# Refining a Nanobody Against a SIS Domain Protein, One Trial at a Time

At the centre of this site sits an isoleucine, a greasy side chain on a helix, with charged and polar neighbours all around it. A binder has to cover the grease and also answer the charges. The target is a SIS domain-containing protein from Catenibacterium, and the binder is a nanobody. Every structure and every verdict below came from computation; nothing was measured in a laboratory.

The target chain, possibly one domain of the protein: MKLIQKLIQDIKQANKVYLYAHGDVRSVCYNIQRELQIYDIQTIICDADFNKDYHFLDNDLLIVLSTNGHSFHYNKRVIKRIKESHVDQWLITCNESITLCQNQIIVPLLDEKYSEYIIKYMIDILLLELQN

The starting nanobody, and the first baseline: QVQLQESGGGLVQPGGSLRLSCAASGSISSNNYMGWYRQTPGNQRELVATINSEGYTRYADSLKGRFTISRENAENTVYLQMNSLKPEDTAIYYCKYFGPPRSGDFDDYWGQGTQVTVSS

In silico complex, binder last:
Amino acid sequence: MKLIQKLIQDIKQANKVYLYAHGDVRSVCYNIQRELQIYDIQTIICDADFNKDYHFLDNDLLIVLSTNGHSFHYNKRVIKRIKESHVDQWLITCNESITLCQNQIIVPLLDEKYSEYIIKYMIDILLLELQN
Amino acid sequence: QVQLQESGGGLVQPGGSLRLSCAASGSISSNNYMGWYRQTPGNQRELVATINSEGYTRYADSLKGRFTISRENAENTVYLQMNSLKPEDTAIYYCKYFGPPRSGDFDDYWGQGTQVTVSS
């Protein structure tokens, strides 16, 4: 509740919103981009390899989506680039053991096979709250 | 590359009506959004209404019932019918076009803006 409200405010205040995800959950980034662009919130979907230099500004925002964090386990370069970026960051994940970003939302998970669906559902709620 | 041509702004008395038009040309995606935004001095541009290529609409909550967005797909033209105008509707109204979501920066295109003035 309190964290979701903080994320909504950070999105509304952001100069640009950057979205990063790897794997199947990446499809959620396209829905987010469309919805934010309707409200004239400039939204950039980062490349899947997170290789580009994005030149983050002080009031930009990075939102990272990951179901269980397996891609971070096997790709330490991406973790390093995220940690070394000096941008306000949010991680949305089902894995409570990951510590990657300054702000994190842990989505409760009963069974890992549903992790993508649960993240999509939480994002849909967030996007509805954004309209208020 | 997309070009937008807006028309229909002007001066109107409170309670009056105006119809804005925006024609899009160039490389138009079959899956796109067009819409209207407005801006007053010293404020951020705000949503008025959008409509996608299938006709689905979204309106800013504060404007419910007074404004109607519509679309002529054969001409890639959107219209904003503004009824019961109030002095607070005075703003520059911008047409916007954007295509489907994509990796990287999201390409959108803006019109030049058209002034709507509602006399108090």

## The site and the starting design

Residues are numbered sequentially along each chain. The isoleucine is the target's I38. In the starting model, the binder's Y33, Y37, L47, R58 and F98 all packed against it. Around that patch, the binder's R58 formed a salt bridge with the target's E35, and its K96 formed one with the target's D40. The CDR3 loop reached along the target's Y30, Q33 and Q37 to the strand residues I44 and I45.

Each trial below was compared with the baseline, the best design so far. Before reading past the name of a replacement, try to guess how it fared.

## CDR2 beside E35

Trial 1 was R58Y, in CDR2. Given this replacement, the binder was predicted to bind the target much worse, so R58 stayed. The arginine had paired with the target's E35 and packed on I38. With Y58 the model no longer placed the binder confidently, so no new contacts could be read. A likely reason is charge: tyrosine is neutral and cannot form a salt bridge with E35.

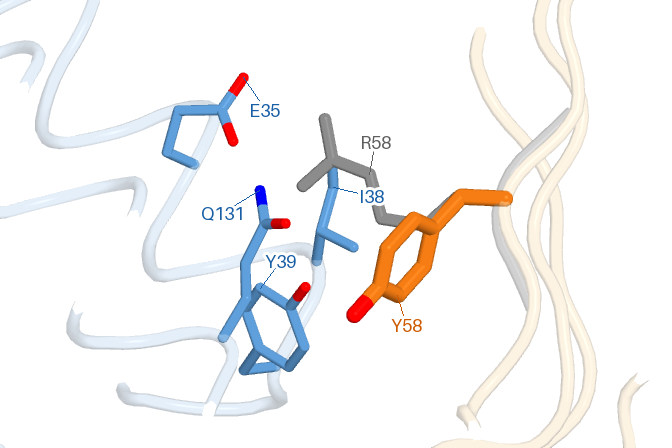
Close-up of R58Y laid onto the earlier design's pose, with the old side chain gray, the new one orange, and the target's E35, I38, Y39 and Q131 blue. Throughout, dashed lines are the polar contacts of just the one model drawn; some don't hold up in repeat predictions, and the text doesn't count them.

## CDR3 from R26 to D40

Trial 2 was S103T, in CDR3. The mutation was predicted to boost affinity for the target, and T103 joined the baseline. S103 had hydrogen-bonded to the target's R26. T103 kept that bond, added one to Y30 and packed on D47. Threonine keeps serine's hydroxyl and adds a methyl group, which probably accounts for the extra packing.

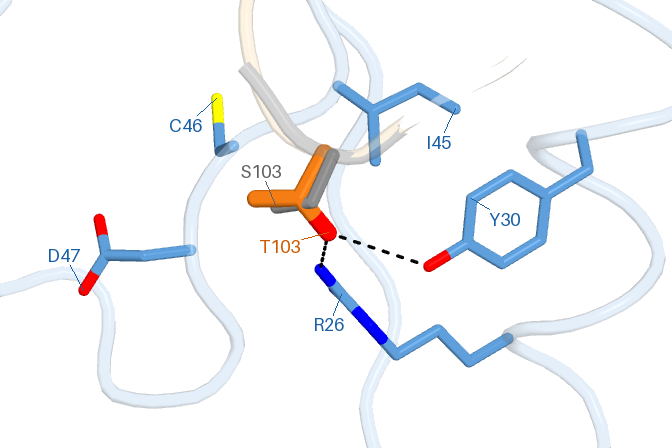
Close-up of S103T with the target's R26, Y30, I45, C46 and D47.

Trial 3 was K96S, also in CDR3. Compared with the baseline, this variant was expected to bind the target far more weakly, and K96 was retained. The lysine side chain had hydrogen-bonded to the backbone of the target's Q37 and formed a salt bridge with D40. The serine variant gave no reliable placement. Serine is short and uncharged, so it could not have replaced the salt bridge, a plausible cause of the loss.

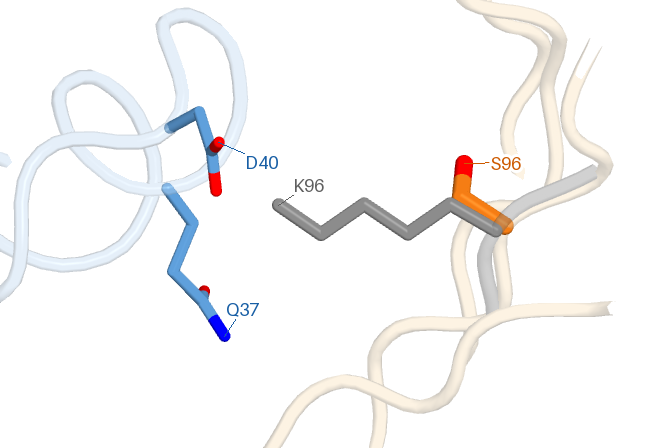
Close-up of K96S laid onto the earlier design's pose, with the target's Q37 and D40.

## CDR1, CDR2 and the CDR3 loop near Q33

Trial 4 combined Y33F in CDR1, R58K in CDR2 and G104N in CDR3. Summary: a large predicted setback, with none of the three kept. Y33 had packed on the target's R34, and R58 had held E35 and I38. G104 had used its backbone to hydrogen-bond with Q33 and with the backbone of I45. The variant's pose was too uncertain to show what replaced these contacts. F33 kept an aromatic ring and K58 a positive charge, while N104 added a side chain where there had been none, but the trial could not separate their effects.

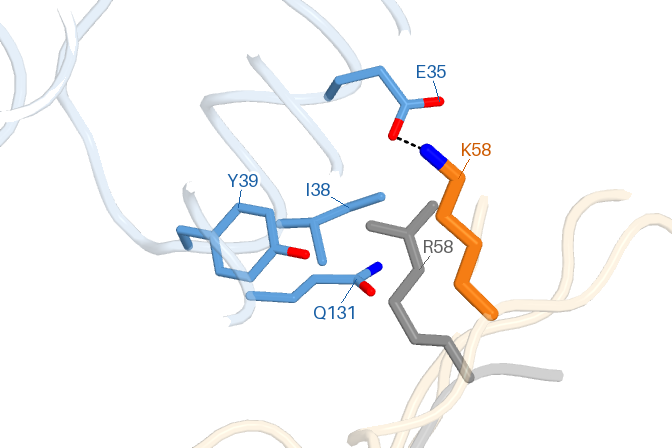
Close-up of R58K with the target's E35, I38, Y39 and Q131.

Trial 5 was R102M, in CDR3. Here the replacement lowered predicted binding, a plain loss rather than a large one, and R102 stayed. Before and after, residue 102 made the same hydrogen bond from its backbone to the target's Q33. The listed contacts therefore do not explain the result.

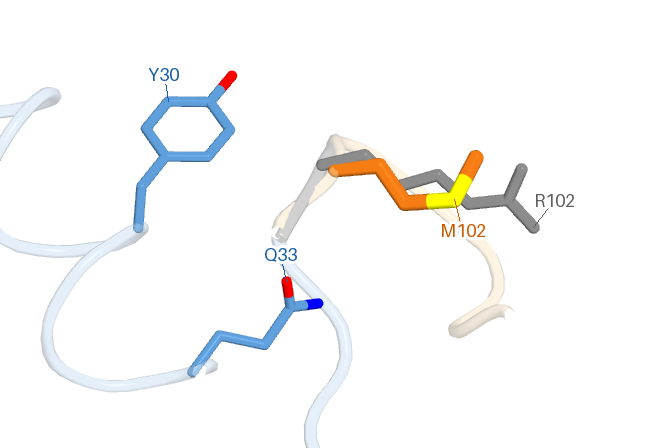
Close-up of R102M with the target's Y30 and Q33.

Trial 6 brought R102M back with Y33D in CDR1 and T103M in CDR3. Following these replacements, the binder was predicted to bind the target far more weakly, and the baseline stood. Y33 had packed on R34, and T103 had bonded to R26 and Y30 while packing on D47. No trustworthy pose remained to show their successors at work. R102M alone had cost less, so the other two, or the combination, probably added to the damage.

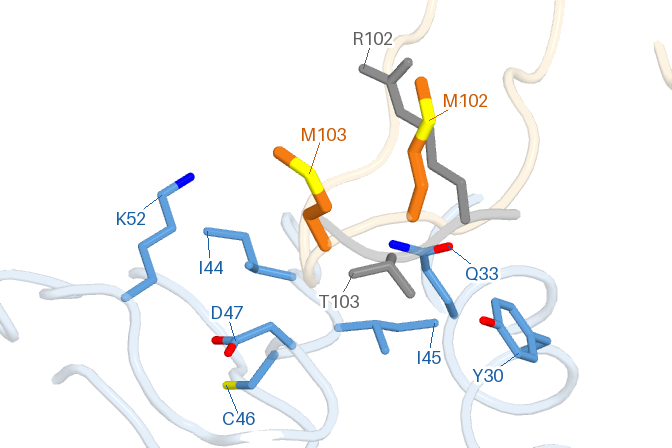
Close-up of T103M and R102M laid onto the earlier design's pose, with the target's Y30, Q33, I44, I45, C46, D47 and K52.

## The CDR3 stretch over Q37, T43 and I44

Trial 7 combined G99R, D105Y and D108W, all in CDR3. With them, the binder was predicted to bind the target much worse, and all three were dropped. G99 had only grazed the target's R34 and Q37. D105 had hydrogen-bonded to Q42 and packed on I44, while D108 had sat near D40, one negative charge beside another. W108 removed that like charge, yet the binder could not be placed with confidence. All three new side chains were much bulkier, but which one did the harm is unknown.

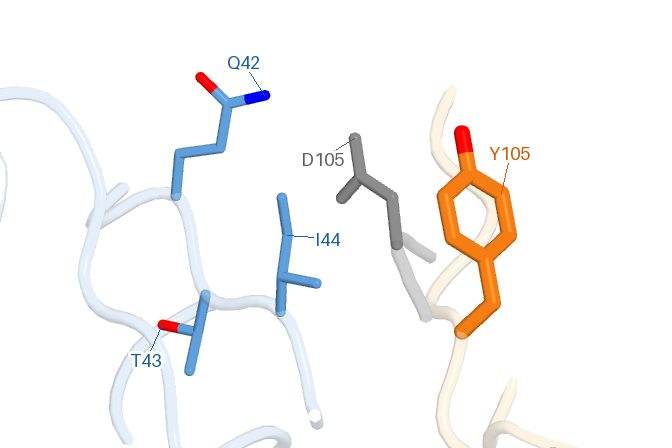
Close-up of D105Y with the target's Q42, T43 and I44.

Trial 8 joined R58Y in CDR2 to P101E and F106Y in CDR3. Together they were predicted to compromise affinity severely, and the baseline was unchanged. P101 had packed on the target's Y30 and R34, and F106 on Q33, Q37 and T43. The new contacts could not be resolved. R58Y had already brought a large predicted loss by itself, so this trial says little about E101 or Y106.

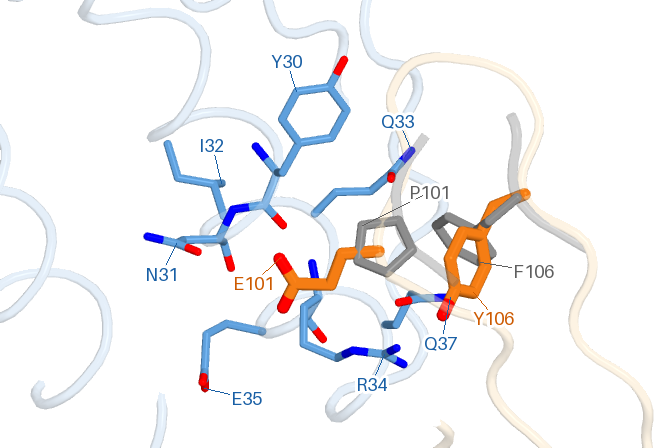
Close-up of P101E and F106Y laid onto the earlier design's pose, with the target's Y30, N31, I32, Q33, R34, E35 and Q37.

Trial 9 combined F98N, F106L and D108L in CDR3. Compared with the baseline, the variant was expected to bind the target far more weakly, and nothing was carried forward. F98 had packed on the target's Q37 and I38, F106 on Q33, Q37 and T43, and D108 had remained close to D40. The model lost its grip on the binding mode. N98 put a polar side chain where an aromatic ring had covered I38, a possible cause, though the trial did not isolate it.

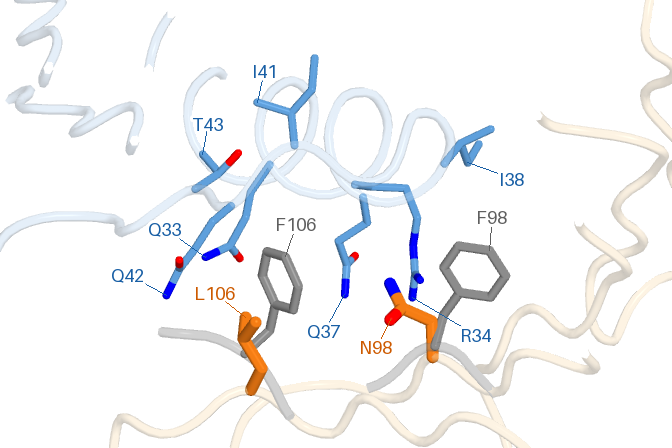
Close-up of F106L and F98N laid onto the earlier design's pose, with the target's Q33, R34, Q37, I38, I41, Q42 and T43.

Trial 10 combined Y33W in CDR1 with G99Q and D105Q in CDR3. Summary: another large predicted setback, leaving the baseline alone. Y33 had packed on R34, G99 had made only slight contact with R34 and Q37, and D105 had touched Q42 and I44. No dependable new contacts emerged. W33 was still aromatic but larger, and Q105 was still polar but uncharged; the blame cannot be divided among the three.

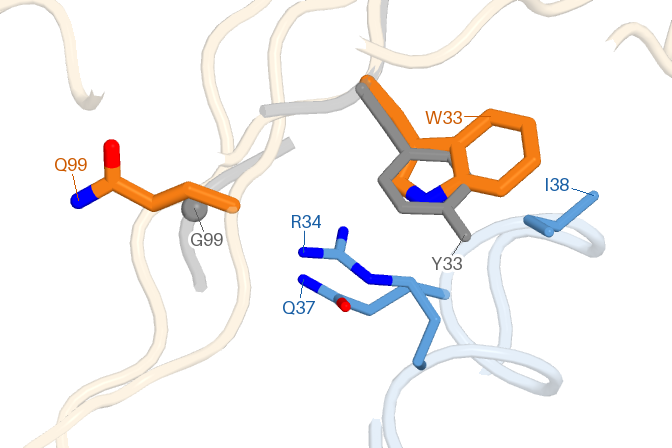
Close-up of Y33W and G99Q laid onto the earlier design's pose, with the target's R34, Q37 and I38.

Trial 11 combined P101L, T103G and F106E in CDR3. Here the trio sharply lowered predicted binding, and the old residues stayed. P101 had packed on Y30 and R34, T103 had bonded to R26 and Y30, and F106 had covered Q33, Q37 and T43. The variant's pose was again unclear. G103 lacked the hydroxyl that T103 offered, but three simultaneous changes leave the cause open.

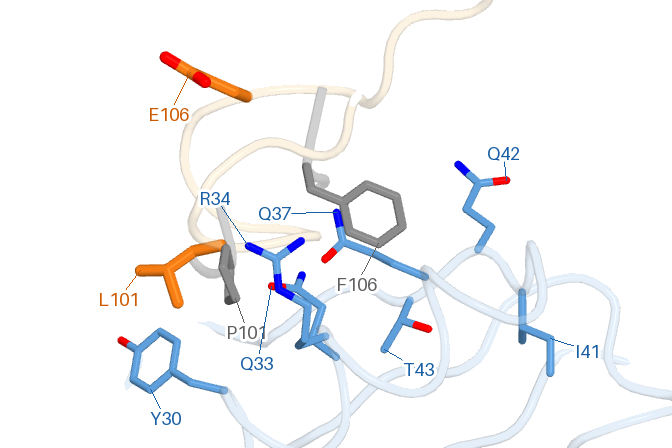
Close-up of P101L and F106E laid onto the earlier design's pose, with the target's Y30, Q33, R34, Q37, I41, Q42 and T43.

Trial 12 tested F106E alone. Following it, the binder was predicted to bind the target more weakly, a plain loss, and F106 stayed. E106 still packed on Q33, Q37 and T43, reached Q42 and gained hydrogen bonds to T43. Nearby, P101 gained packing on Q33, while D105 lost its contacts with Q42 and I44. Exchanging a nonpolar ring for a negative charge probably cost more than the new bonds returned.

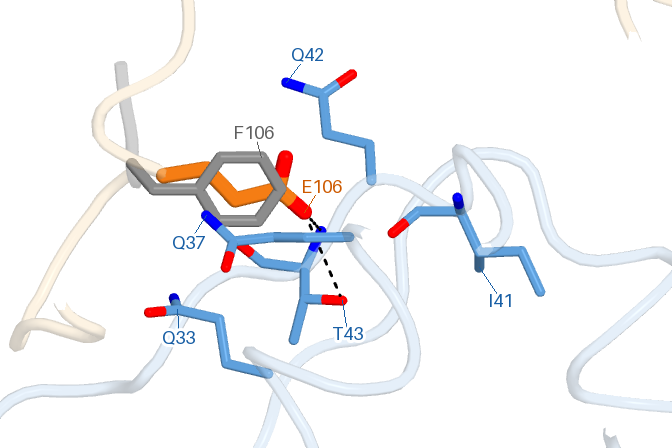
Close-up of F106E with the target's Q33, Q37, I41, Q42 and T43.

## CDR1 and the CDR3 tip

Trial 13 combined Y33S in CDR1 with R102Y and D108H in CDR3. With this set, the binder was predicted to bind the target much worse, and the baseline held. Y33 had packed on R34, R102 had bonded to Q33 through its backbone, and D108 had crowded D40. What the new residues touched could not be determined. S33 gave up the aromatic ring, but its share of the loss is unknown.

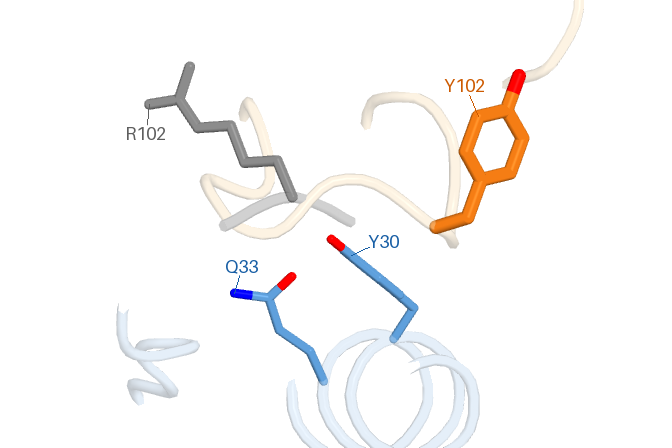
Close-up of R102Y laid onto the earlier design's pose, with the target's Y30 and Q33.

Trial 14 combined Y33F in CDR1 with D105A and F106M in CDR3. The set was predicted to boost affinity for the target, and all three entered the baseline. F33 still packed on R34, and M106 still packed on Q33 and Q37, though no longer on T43. A105 gave up the hydrogen bond to Q42 and kept only slight contact with Q33, T43 and I44. Fewer contacts came with a better prediction, so the contact list does not explain the gain, and no single replacement can claim it.

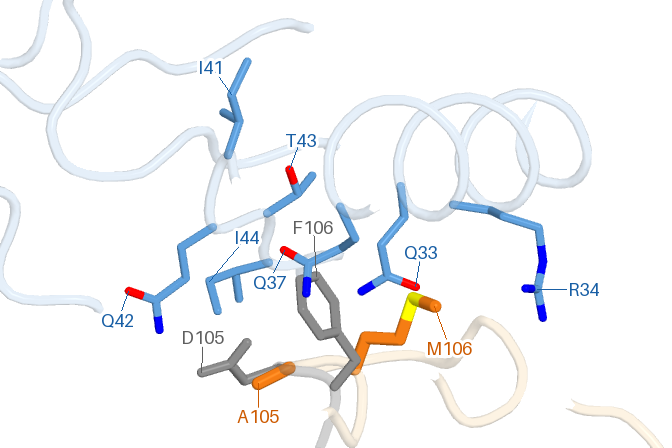
Close-up of F106M and D105A with the target's Q33, R34, Q37, I41, Q42, T43 and I44.

Trial 15 was P101Y, in CDR3. Compared with the new baseline, this variant was expected to bind the target far more weakly, and P101 stayed. In that baseline the proline packed on the target's Y30. The tyrosine variant yielded no settled pose. Tyrosine is much larger, so it may simply not have fitted.

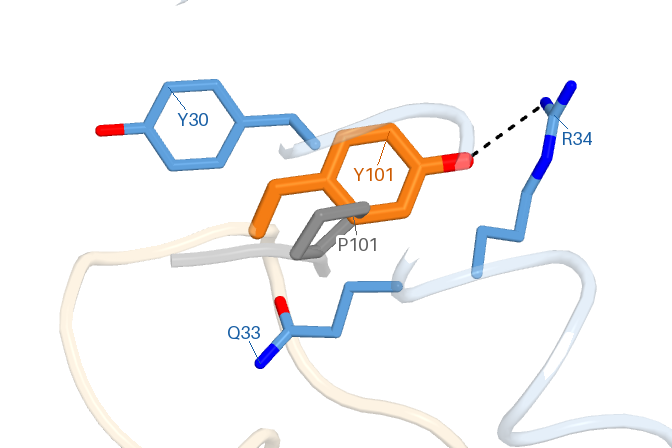
Close-up of P101Y with the target's Y30, Q33 and R34.

Trial 16 combined F33Q in CDR1 with G104K and D108Y in CDR3. Summary: a large predicted setback, with every replacement discarded. F33 had packed on R34, G104 had bonded through its backbone to Q33 and I45, and D108 by now hydrogen-bonded to Q37. The model could not say where the new side chains went. K104 added a long, charged side chain in place of a hydrogen, but its effect was not isolated.

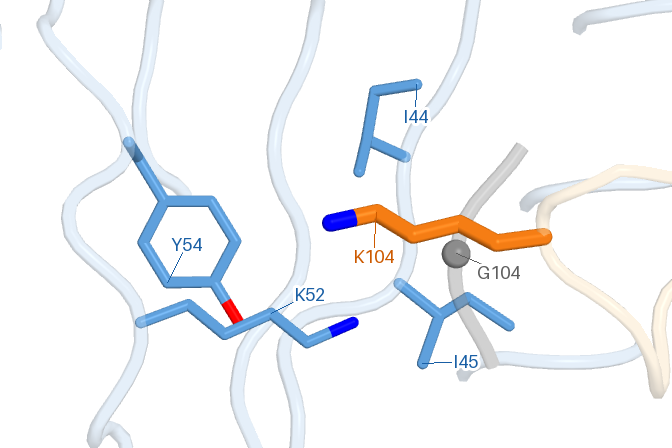
Close-up of G104K laid onto the earlier design's pose, with the target's I44, I45, K52 and Y54.

Trial 17 was G104S alone. Here even this small replacement greatly lowered predicted binding, and glycine stayed. G104 had made its backbone bonds to Q33 and I45; the serine variant had no confident placement to compare. The likely inference is that there was little room for any side chain at this position.

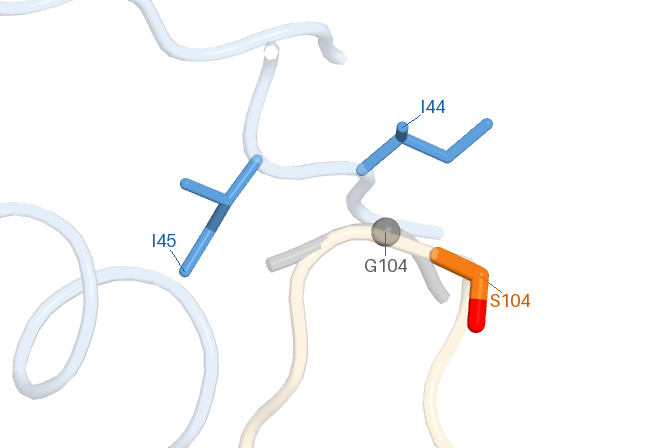
Close-up of G104S with the target's I44 and I45.

## CDR2 and its salt bridge

Trial 18 was R58K. Following it, the binder was predicted to bind the target about as strongly as before, so the baseline kept R58. Both residues formed a salt bridge with the target's E35. Lysine shares arginine's positive charge, which probably explains the even result.

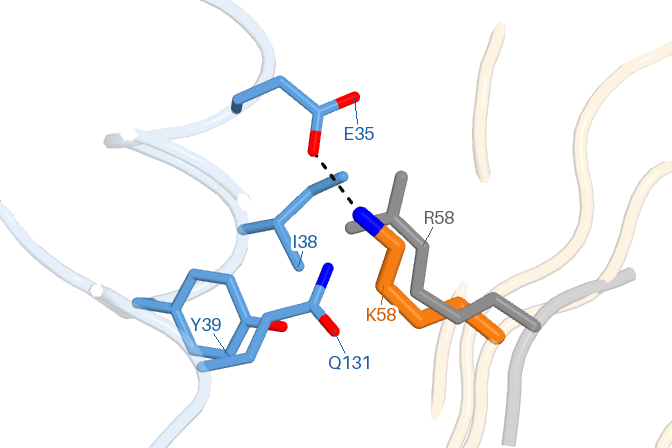
Close-up of R58K with the target's E35, I38, Y39 and Q131.

## The whole interface

The overall best was the design from trial 14, carrying Y33F, S103T, D105A and F106M. It was predicted to bind far better than the starting nanobody, though confidence in its modelled interface was only moderate.

The final nanobody: QVQLQESGGGLVQPGGSLRLSCAASGSISSNNFMGWYRQTPGNQRELVATINSEGYTRYADSLKGRFTISRENAENTVYLQMNSLKPEDTAIYYCKYFGPPRTGAMDDYWGQGTQVTVSS

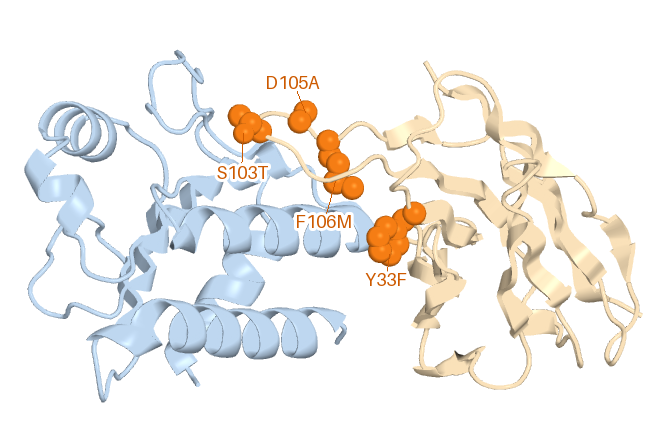
The whole final complex, target pale blue and binder pale orange, with the side chains that differ from the start shown as orange spheres.

## What this target wants from a binder

The predictions favor a positive charge at binder position 58, facing the target's E35: arginine and lysine did equally well in the final setting, while tyrosine failed alone. They also favor keeping K96, which answers D40 and which serine could not replace.

In CDR3, position 104 calls for glycine. Serine alone was badly tolerated, and asparagine and lysine appeared only in failing groups. P101 is best kept, since tyrosine failed alone and glutamate and leucine fell with their groups. R102 also deserves to stay, although the contacts do not show why methionine was worse. At 103, a small side chain with a hydroxyl suits R26, and threonine was favored over serine.

Position 106 appears to prefer a nonpolar side chain. Glutamate lost alone, and methionine arrived with an improvement, but shared that trial with F33 and A105. Those two are therefore acceptable in company, not proven individually. Other choices at 33 and 105 were tried only in failing groups, as was every replacement at 98, 99 and 108, so those positions remain open questions. The framework residues Y37, L47 and W110 were never varied; the first two cover I38, and W110 packs on D40.

What to avoid, on these predictions, is removing the charges that meet E35 and D40, adding a side chain at 104, or placing a negative charge at 106. New hydrogen bonds did not guarantee a better design, and losing contacts did not always mean a worse one.